# Editing a minibinder against a Deinococcus phage tail protein

The target is a phage tail protein from Deinococcus, or possibly one domain of it: MTGANTNRKDPLVAAYFSVEFDGKVVGAFRECTGLGSESQVVEYRATDKNGKAVLIREPANMKYNDIVLKRGITNDMDMWQWRKEVEEGQIDKARRSGTITLHNQKGDPIARWTFRNAWPSKLNGPTYDAKSNEVAVEELTITHEGYERVQ

The starting binder is: SKKENIKEQLKVAILIFKLSVLRLIEALKEPKKSEEILKQIEREKETIKISKRKIKKLIKKLNQ

Predicted structure:
């Protein structure tokens, strides 16, 4: 998948992501994107001390990508209730801190990120049995105000 | 506490088991089994085995 995965005998392809809010596990997912950041770059022309033209590149703003979790399952209604707060316009009340943990195939945590002031900007789940406690989730998109890798 | 940590690990292991069962069923329903689907089937079967062992181990720890 990525170019960083070379010649390893034990690839991390069987990894799973668990999601926690307020110390409570609320779901597990196969895919997660958006755990990166990038600075936008501005370019402008300037003149150095010797009168020579130079091109200057500087970071403009930090941009946080939404965290997108896909192909998952929840263990109760907490995730849907969280989304309902947003649909009712209560975004400030919906903001939470949370943790995403990457697990290897053995279930051991191998990476962990915290995020803050997060709210669910999208929650899609085909429910082929319309179950109340365990619901397949195709996508959870989390909009947030920052994250940090802590493991 | 140690028991609360084990309970949280158990919740995660159960979710992983259920997710892998769900994804295995979806892969088995595919009418054409590409190499990618066949690899997914084997991956999900392996994860089911491992997660079942982890669940049993964690339940043992809770009963100590």
């Amino acid at each position: 998948m990525t170019g960083a995965n070379t010649n390893r005998k034990d690839p991390l392809v069987a990894a799973y992501f668990s999601v926690e809010f307020d110390g409570k596990v609320v779901g597990a997912f196969r895919e997660c994107t958006g755990l990166g950041s990038e600075s936008q770059v501005v370019e402008y022309r300037a003149t150095d001390k010797n009168g020579k033209a130079v091109l200057i590149r500087e970071p403009a703003n930090m941009k946080y990508n939404d965290i997108v979790l896909k192909r998952g399952i929840t263990n109760d209604m907490d995730m849907w209730q969280w989304r309902k707060e947003v649909e009712e316009g209560q975004i400030d009340k919906a903001r939470r801190s949370g943790t995403i943990t990457l697990h290897n195939q053995k279930g051991d945590p191998i990476a962990r990120w915290t995020f803050r002031n997060a709210w669910p900007s999208k929650l899609n789940g085909p429910t082929y049995d319309a179950k109340s406690n365990e619901v397949a989730v195709e996508e959870l998109t989390i909009t947030h105000e920052g994250y940090e890798r802590v493991q | 506490s140690k028991k609360e940590n084990i309970k949280e690990q158990l919740k995660v292991a159960i979710l992983i088991f259920k997710l892998s069962v769900l994804r295995l069923i979806e892969a088995l329903k595919e009418p054409k089994k590409s190499e990618e689907i066949l690899k997914q089937i084997e991956r999900e079967k392996e994860t089911i085995k491992i997660s079942k062992r982890k669940i049993k181990k964690l339940i043992k720890k809770l009963n100590q």

All structures and outcomes here are computed predictions, not experimental measurements.

## Around binder position 19

What happens with L to Y at position 19 in helix 1, together with E to D at position 44 in helix 2?

The design is predicted to bind more weakly than the parent sequence, here the starting binder, and has no reliable pose. In the parent, L19 nestles against the target's F29, R30, G72 and I73, while E44 forms a salt bridge with target R30. Tyrosine adds bulk and aspartate shortens the acid's reach, so either could be responsible.

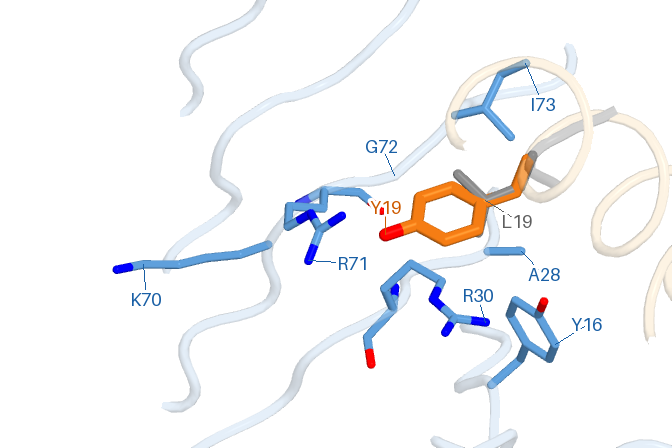
L to Y at position 19 on the parent's pose, with the old side chain gray, the new one orange, and target residues, including Y16, R30 and I73, blue. Dashes in these pictures mark polar contacts in a single prediction; a bond that most other predictions lack is treated as absent in the text.

How does L to K at position 19 fare?

Weaker binding is predicted, and the binder's placement is uncertain. Lysine puts a positive charge where leucine meets target F29 and I73, close to R30, which probably suits this largely nonpolar spot poorly.

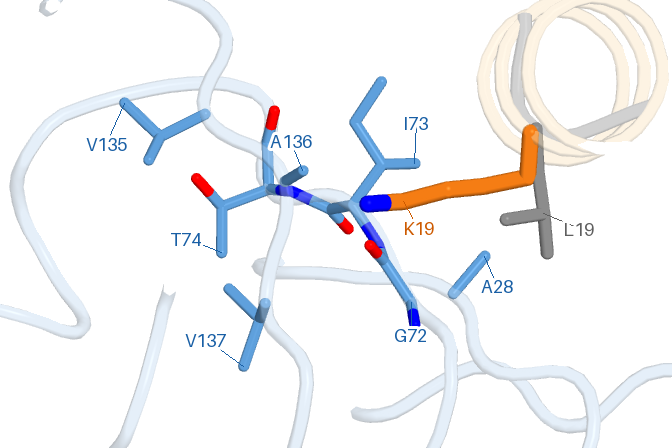
L to K at position 19 on the parent's pose, near target A28, G72 and I73.

What does L to Y at position 19 do alone?

This design is predicted to bind more weakly, with no dependable pose. Tyrosine is thus enough to cause a loss without the edit at 44. Its ring and hydroxyl may not fit the space leucine fills between target F29 and G72.

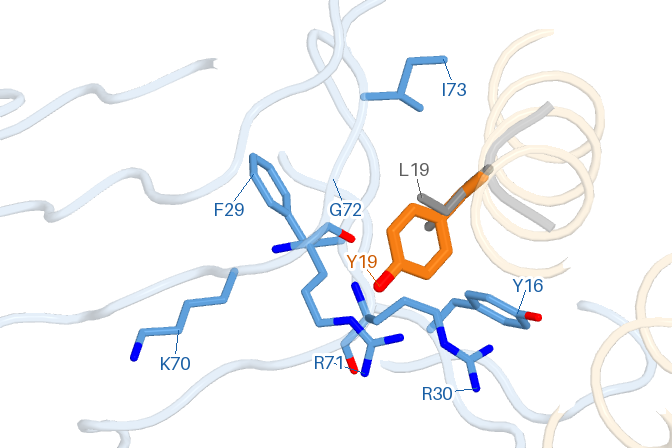
L to Y at position 19 on the parent's pose, near target F29, R30 and G72.

What follows from L to Q at position 22 and R to W at position 23?

Predicted binding is about the same, so the parent sequence stays. Binder L22 rests on target A136, whereas Q22 only grazes I73. Binder R23 pairs with target E138 but crowds the positively charged R71; W23 instead lies against R30 and G72. The pose shifts, with binder L19 trading target G72 and I73 for A28, and the gains and losses appear to cancel.

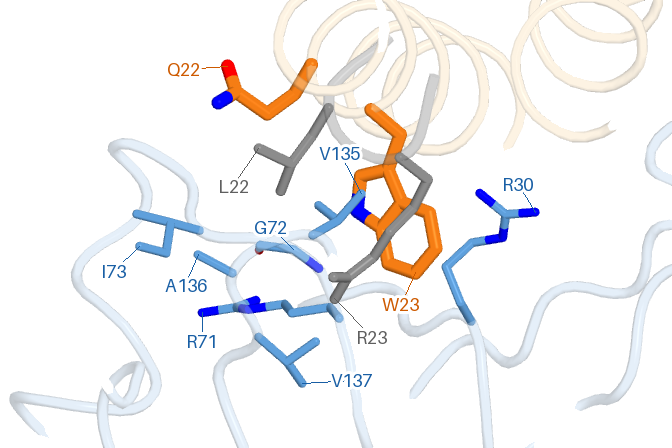
R to W at position 23 and L to Q at position 22, near target R30, R71, G72 and A136.

## Helix 2 and the edge of helix 1

What is the effect of I to L at position 50, in helix 2?

The design is predicted to bind much more tightly and becomes the parent sequence. Both side chains lie against the target's loop residues Q105 and K106, but binder R43 now makes a backbone hydrogen bond with Q105. Leucine branches farther from the backbone and favors helices more than isoleucine does, so it may seat helix 2 better against this loop.

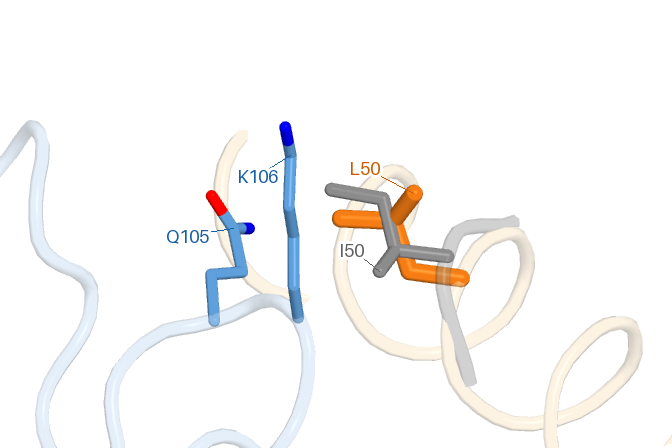
I to L at position 50, beside target Q105 and K106.

How does the binder respond to L to G at position 22, in helix 1?

Predicted binding is far weaker, and no trustworthy pose emerges. L22 only brushes target G72 and A136, so lost contacts explain little. Since glutamine is tolerated here alongside W23, the likelier cause is that flexible glycine destabilizes the helix.

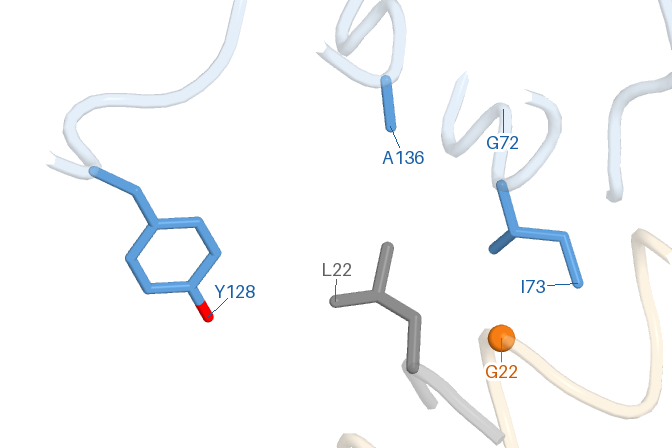
L to G at position 22, near target G72, I73 and A136.

What comes of R to M at position 43 and K to R at position 54, both in helix 2?

The pair is predicted to bind more tightly, and both edits enter the parent sequence. Binder R43 touches target A14 but sits near the like-charged R30. Neutral M43 lies against target L12, A14 and R30 and keeps the backbone hydrogen bond with Q105. Binder K54 hydrogen-bonds to the backbone of target G107, while R54 rests on G107 and forms a salt bridge with D108. Less repulsion and the added charge pair could each contribute.

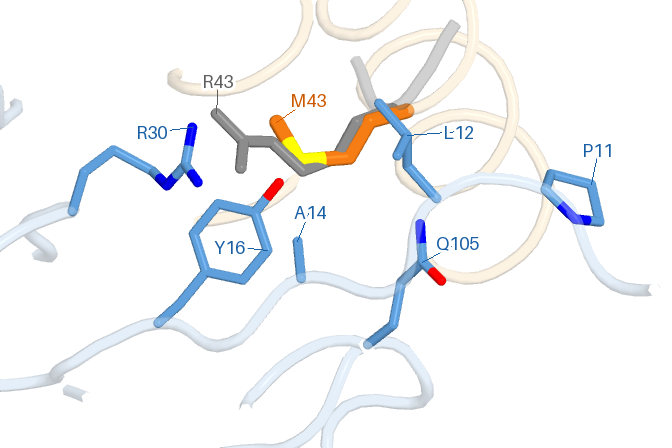
R to M at position 43, near target L12, A14, R30 and Q105.

## The contact faces of both helices

Where do V to I at position 12 and K to V at position 18 lead?

They yield a design predicted to bind more weakly. Binder I12 meets the same target residues as V12, namely S18, V25 and H103, and binder V18 leans on target I73, which K18 only skims. However, binder I16 loses target H103, and binder M43 loses target L12. The larger residue at 12 may nudge the binder away, or valine may weaken the helix; the two cannot be separated.

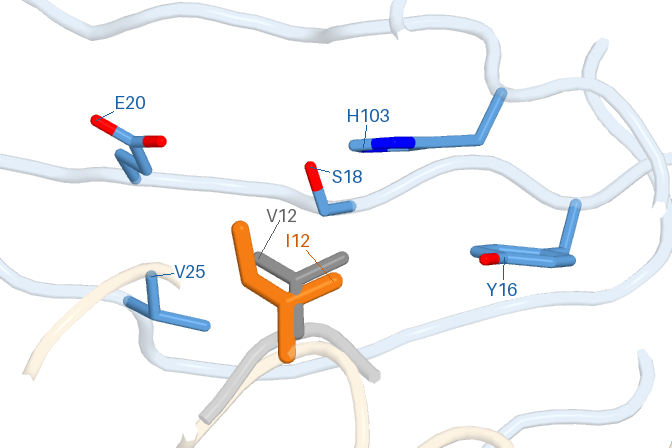
V to I at position 12, near target S18, V25 and H103.

What about L to N at position 15 with Q to N at position 40?

The prediction is for much weaker binding. Binder L15 covers target G27, whereas the polar N15 makes only glancing contact with V25, G27, A28 and I73. Binder Q40 lightly touches target L12 and R71, and the shorter N40 holds no lasting contact. Binder K11 gains target V25, but M43 loses target L12. Losing leucine's nonpolar cover seems the likelier cause, though neither edit is tested alone.

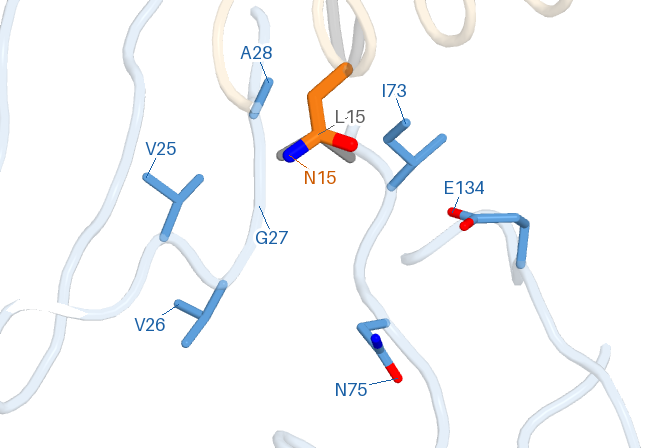
L to N at position 15, near target V25, G27, A28 and I73.

How does E to L at position 44 turn out?

This design is predicted to bind far more weakly, and its pose is unresolved. In the parent sequence, E44 hydrogen-bonds to target Y16 and forms a salt bridge with R30. Leucine can do neither, and probably leaves both polar groups short of a partner.

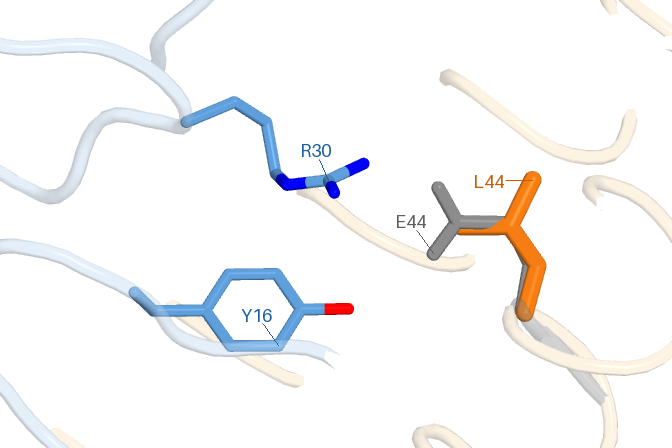
E to L at position 44 on the parent's pose, beside target Y16 and R30.

What results from combining L to V at position 19, R to K at position 23, Q to G at position 40 and T to I at position 47?

Binding is predicted to be much weaker, with no convincing pose. Valine offers less than L19 to fill the patch around target F29. Lysine keeps the positive charge of binder R23, which hydrogen-bonds to the backbone of target R71 despite their like charges. Glycine replaces a marginal contact but may loosen helix 2, and isoleucine lacks the hydroxyl that links binder T47 to target Y16 and Q105. No single edit can be blamed.

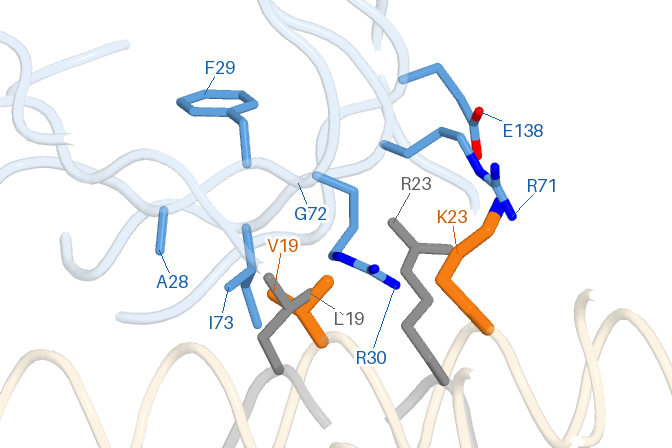
L to V at position 19 and R to K at position 23, near target F29, R30, R71 and I73.

What happens with E to F at position 8, K to R at position 39, E to K at position 46 and R to E at position 54?

Far weaker binding is predicted, and the binder cannot be placed reliably. In the parent sequence, E8 skims target G23 and V25, K39 touches target L12, and E46 rests on Q105. Binder R54 lies on target G107 and pairs with D108, so glutamate there would turn attraction into repulsion. That is a plausible cause, but the bulky F8 or the reversed charge at 46 could also matter.

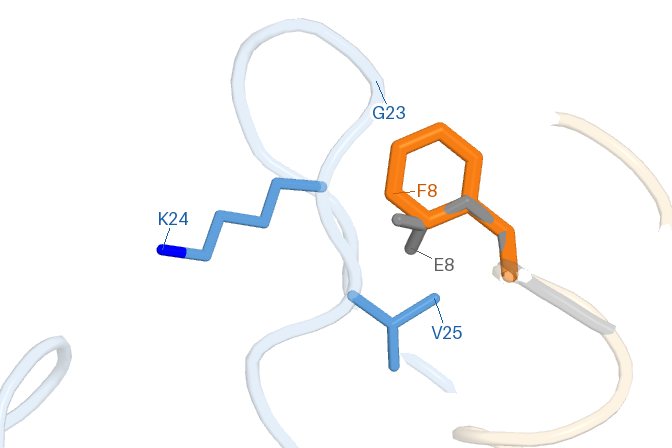
E to F at position 8 on the parent's pose, near target G23, K24 and V25.

What happens with E to Q at position 8, K to Q at position 18, R to D at position 23 and K to R at position 39?

The design is predicted to bind more tightly, and all four edits pass into the parent sequence. Binder Q8 hydrogen-bonds to the backbone of target V25 and binder Q18 settles on I73, where the old residues made only faint contact. Binder D23 gives up arginine's hydrogen bond to the backbone of target R71, but replaces repulsion with salt bridges to R30 and R71. Binder R39 lacks the contact K39 has with target L12. The charge reversal at 23 is an appealing explanation, although it is not isolated.

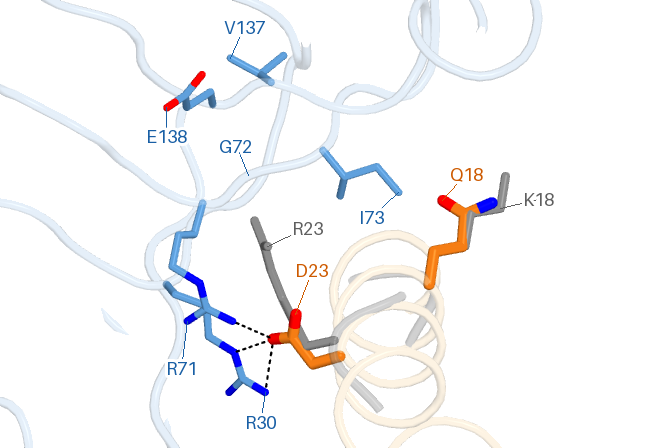
R to D at position 23 and K to Q at position 18, near target R30, R71 and I73.

## Helix 1 and the connecting loop

What does L to I at position 19 do?

Predicted binding is essentially unchanged, and the parent sequence keeps leucine. L19 contacts target F29, R30 and G72, while I19 contacts target Y16, A28, F29 and I73. Unlike tyrosine or lysine, isoleucine matches leucine in size and nonpolar character, which probably lets it fill the patch equally well.

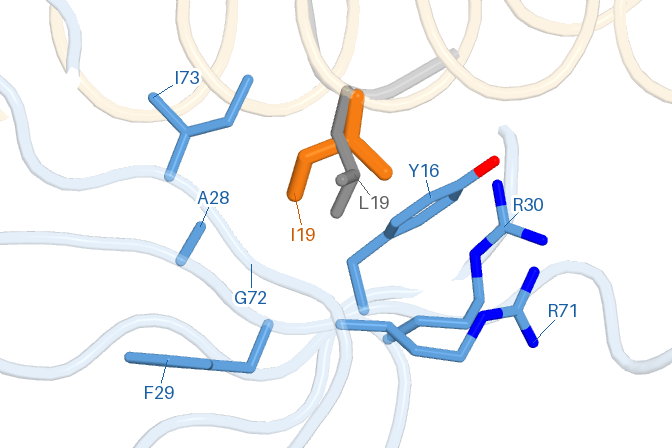
L to I at position 19, near target Y16, A28, F29 and I73.

How does K to E at position 32, in the binder's loop, compare?

The design is predicted to bind about as tightly as the parent sequence and is not kept. Neither residue has a lasting contact with the target, which likely explains why reversing this charge matters so little.

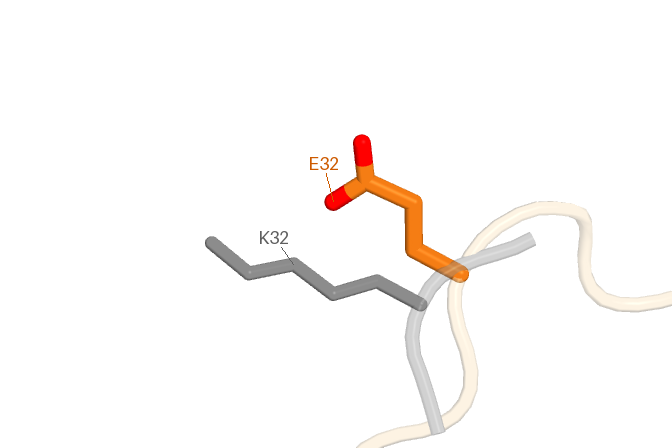
K to E at position 32, with no target residue close enough to be drawn.

What follows from L to I at position 19 with S to A at position 20?

Predicted binding stays about level, so neither edit is carried forward. Binder I19 makes the same contacts as when it is introduced alone. Binder S20 hydrogen-bonds to target Y16, while A20 only brushes it, suggesting that this bond is dispensable, at least alongside I19.

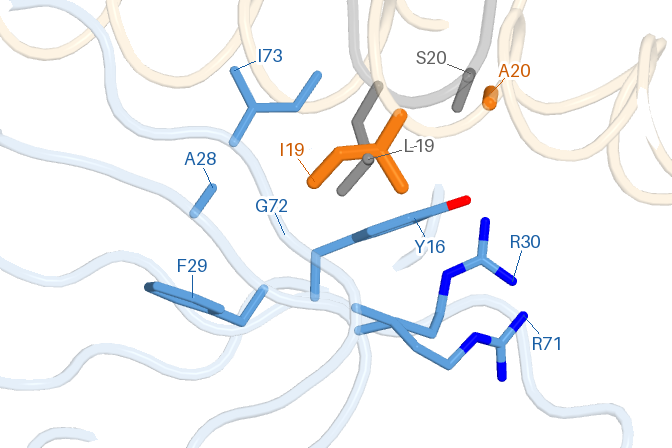
L to I at position 19 and S to A at position 20, near target Y16, F29 and I73.

## What the target wants from a binder

The best design carries Q8, Q18, D23, R39, M43, L50 and R54. It has a confidently modelled interface and is predicted to bind much more tightly than the starting binder.

Its sequence is: SKKENIKQQLKVAILIFQLSVLDLIEALKEPKKSEEILRQIEMEKETIKLSKRRIKKLIKKLNQ

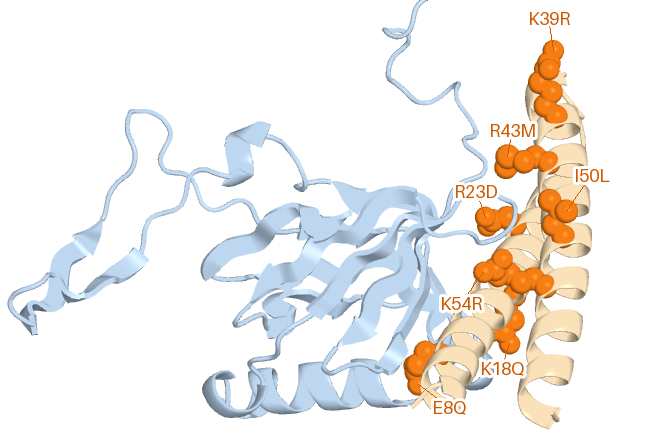
The final complex, with the target pale blue, the binder pale orange and side chains that differ from the start as orange spheres.

On helix 1, the predictions favor medium-sized nonpolar side chains: leucine or isoleucine at 19 against target F29, leucine at 15 over G27, and, less certainly, valine at 12. On helix 2, leucine at 50, against target Q105 and K106, gives the clearest gain from a single edit.

Around the target's R30 and R71, the predictions favor acidic or neutral partners. Glutamate at binder position 44 has the most direct support, while D23 and M43 come from combined edits. Other features supported only in combination are R54 facing target D108, T47 hydrogen-bonding to target Y16 and Q105, and glutamines at 8 and 18.

The predictions argue against tyrosine or lysine at binder position 19, glycine at 22 and leucine at 44. More tentatively, they disfavor a small polar residue at 15, an acid at 54 and positive charges beside the target's arginines.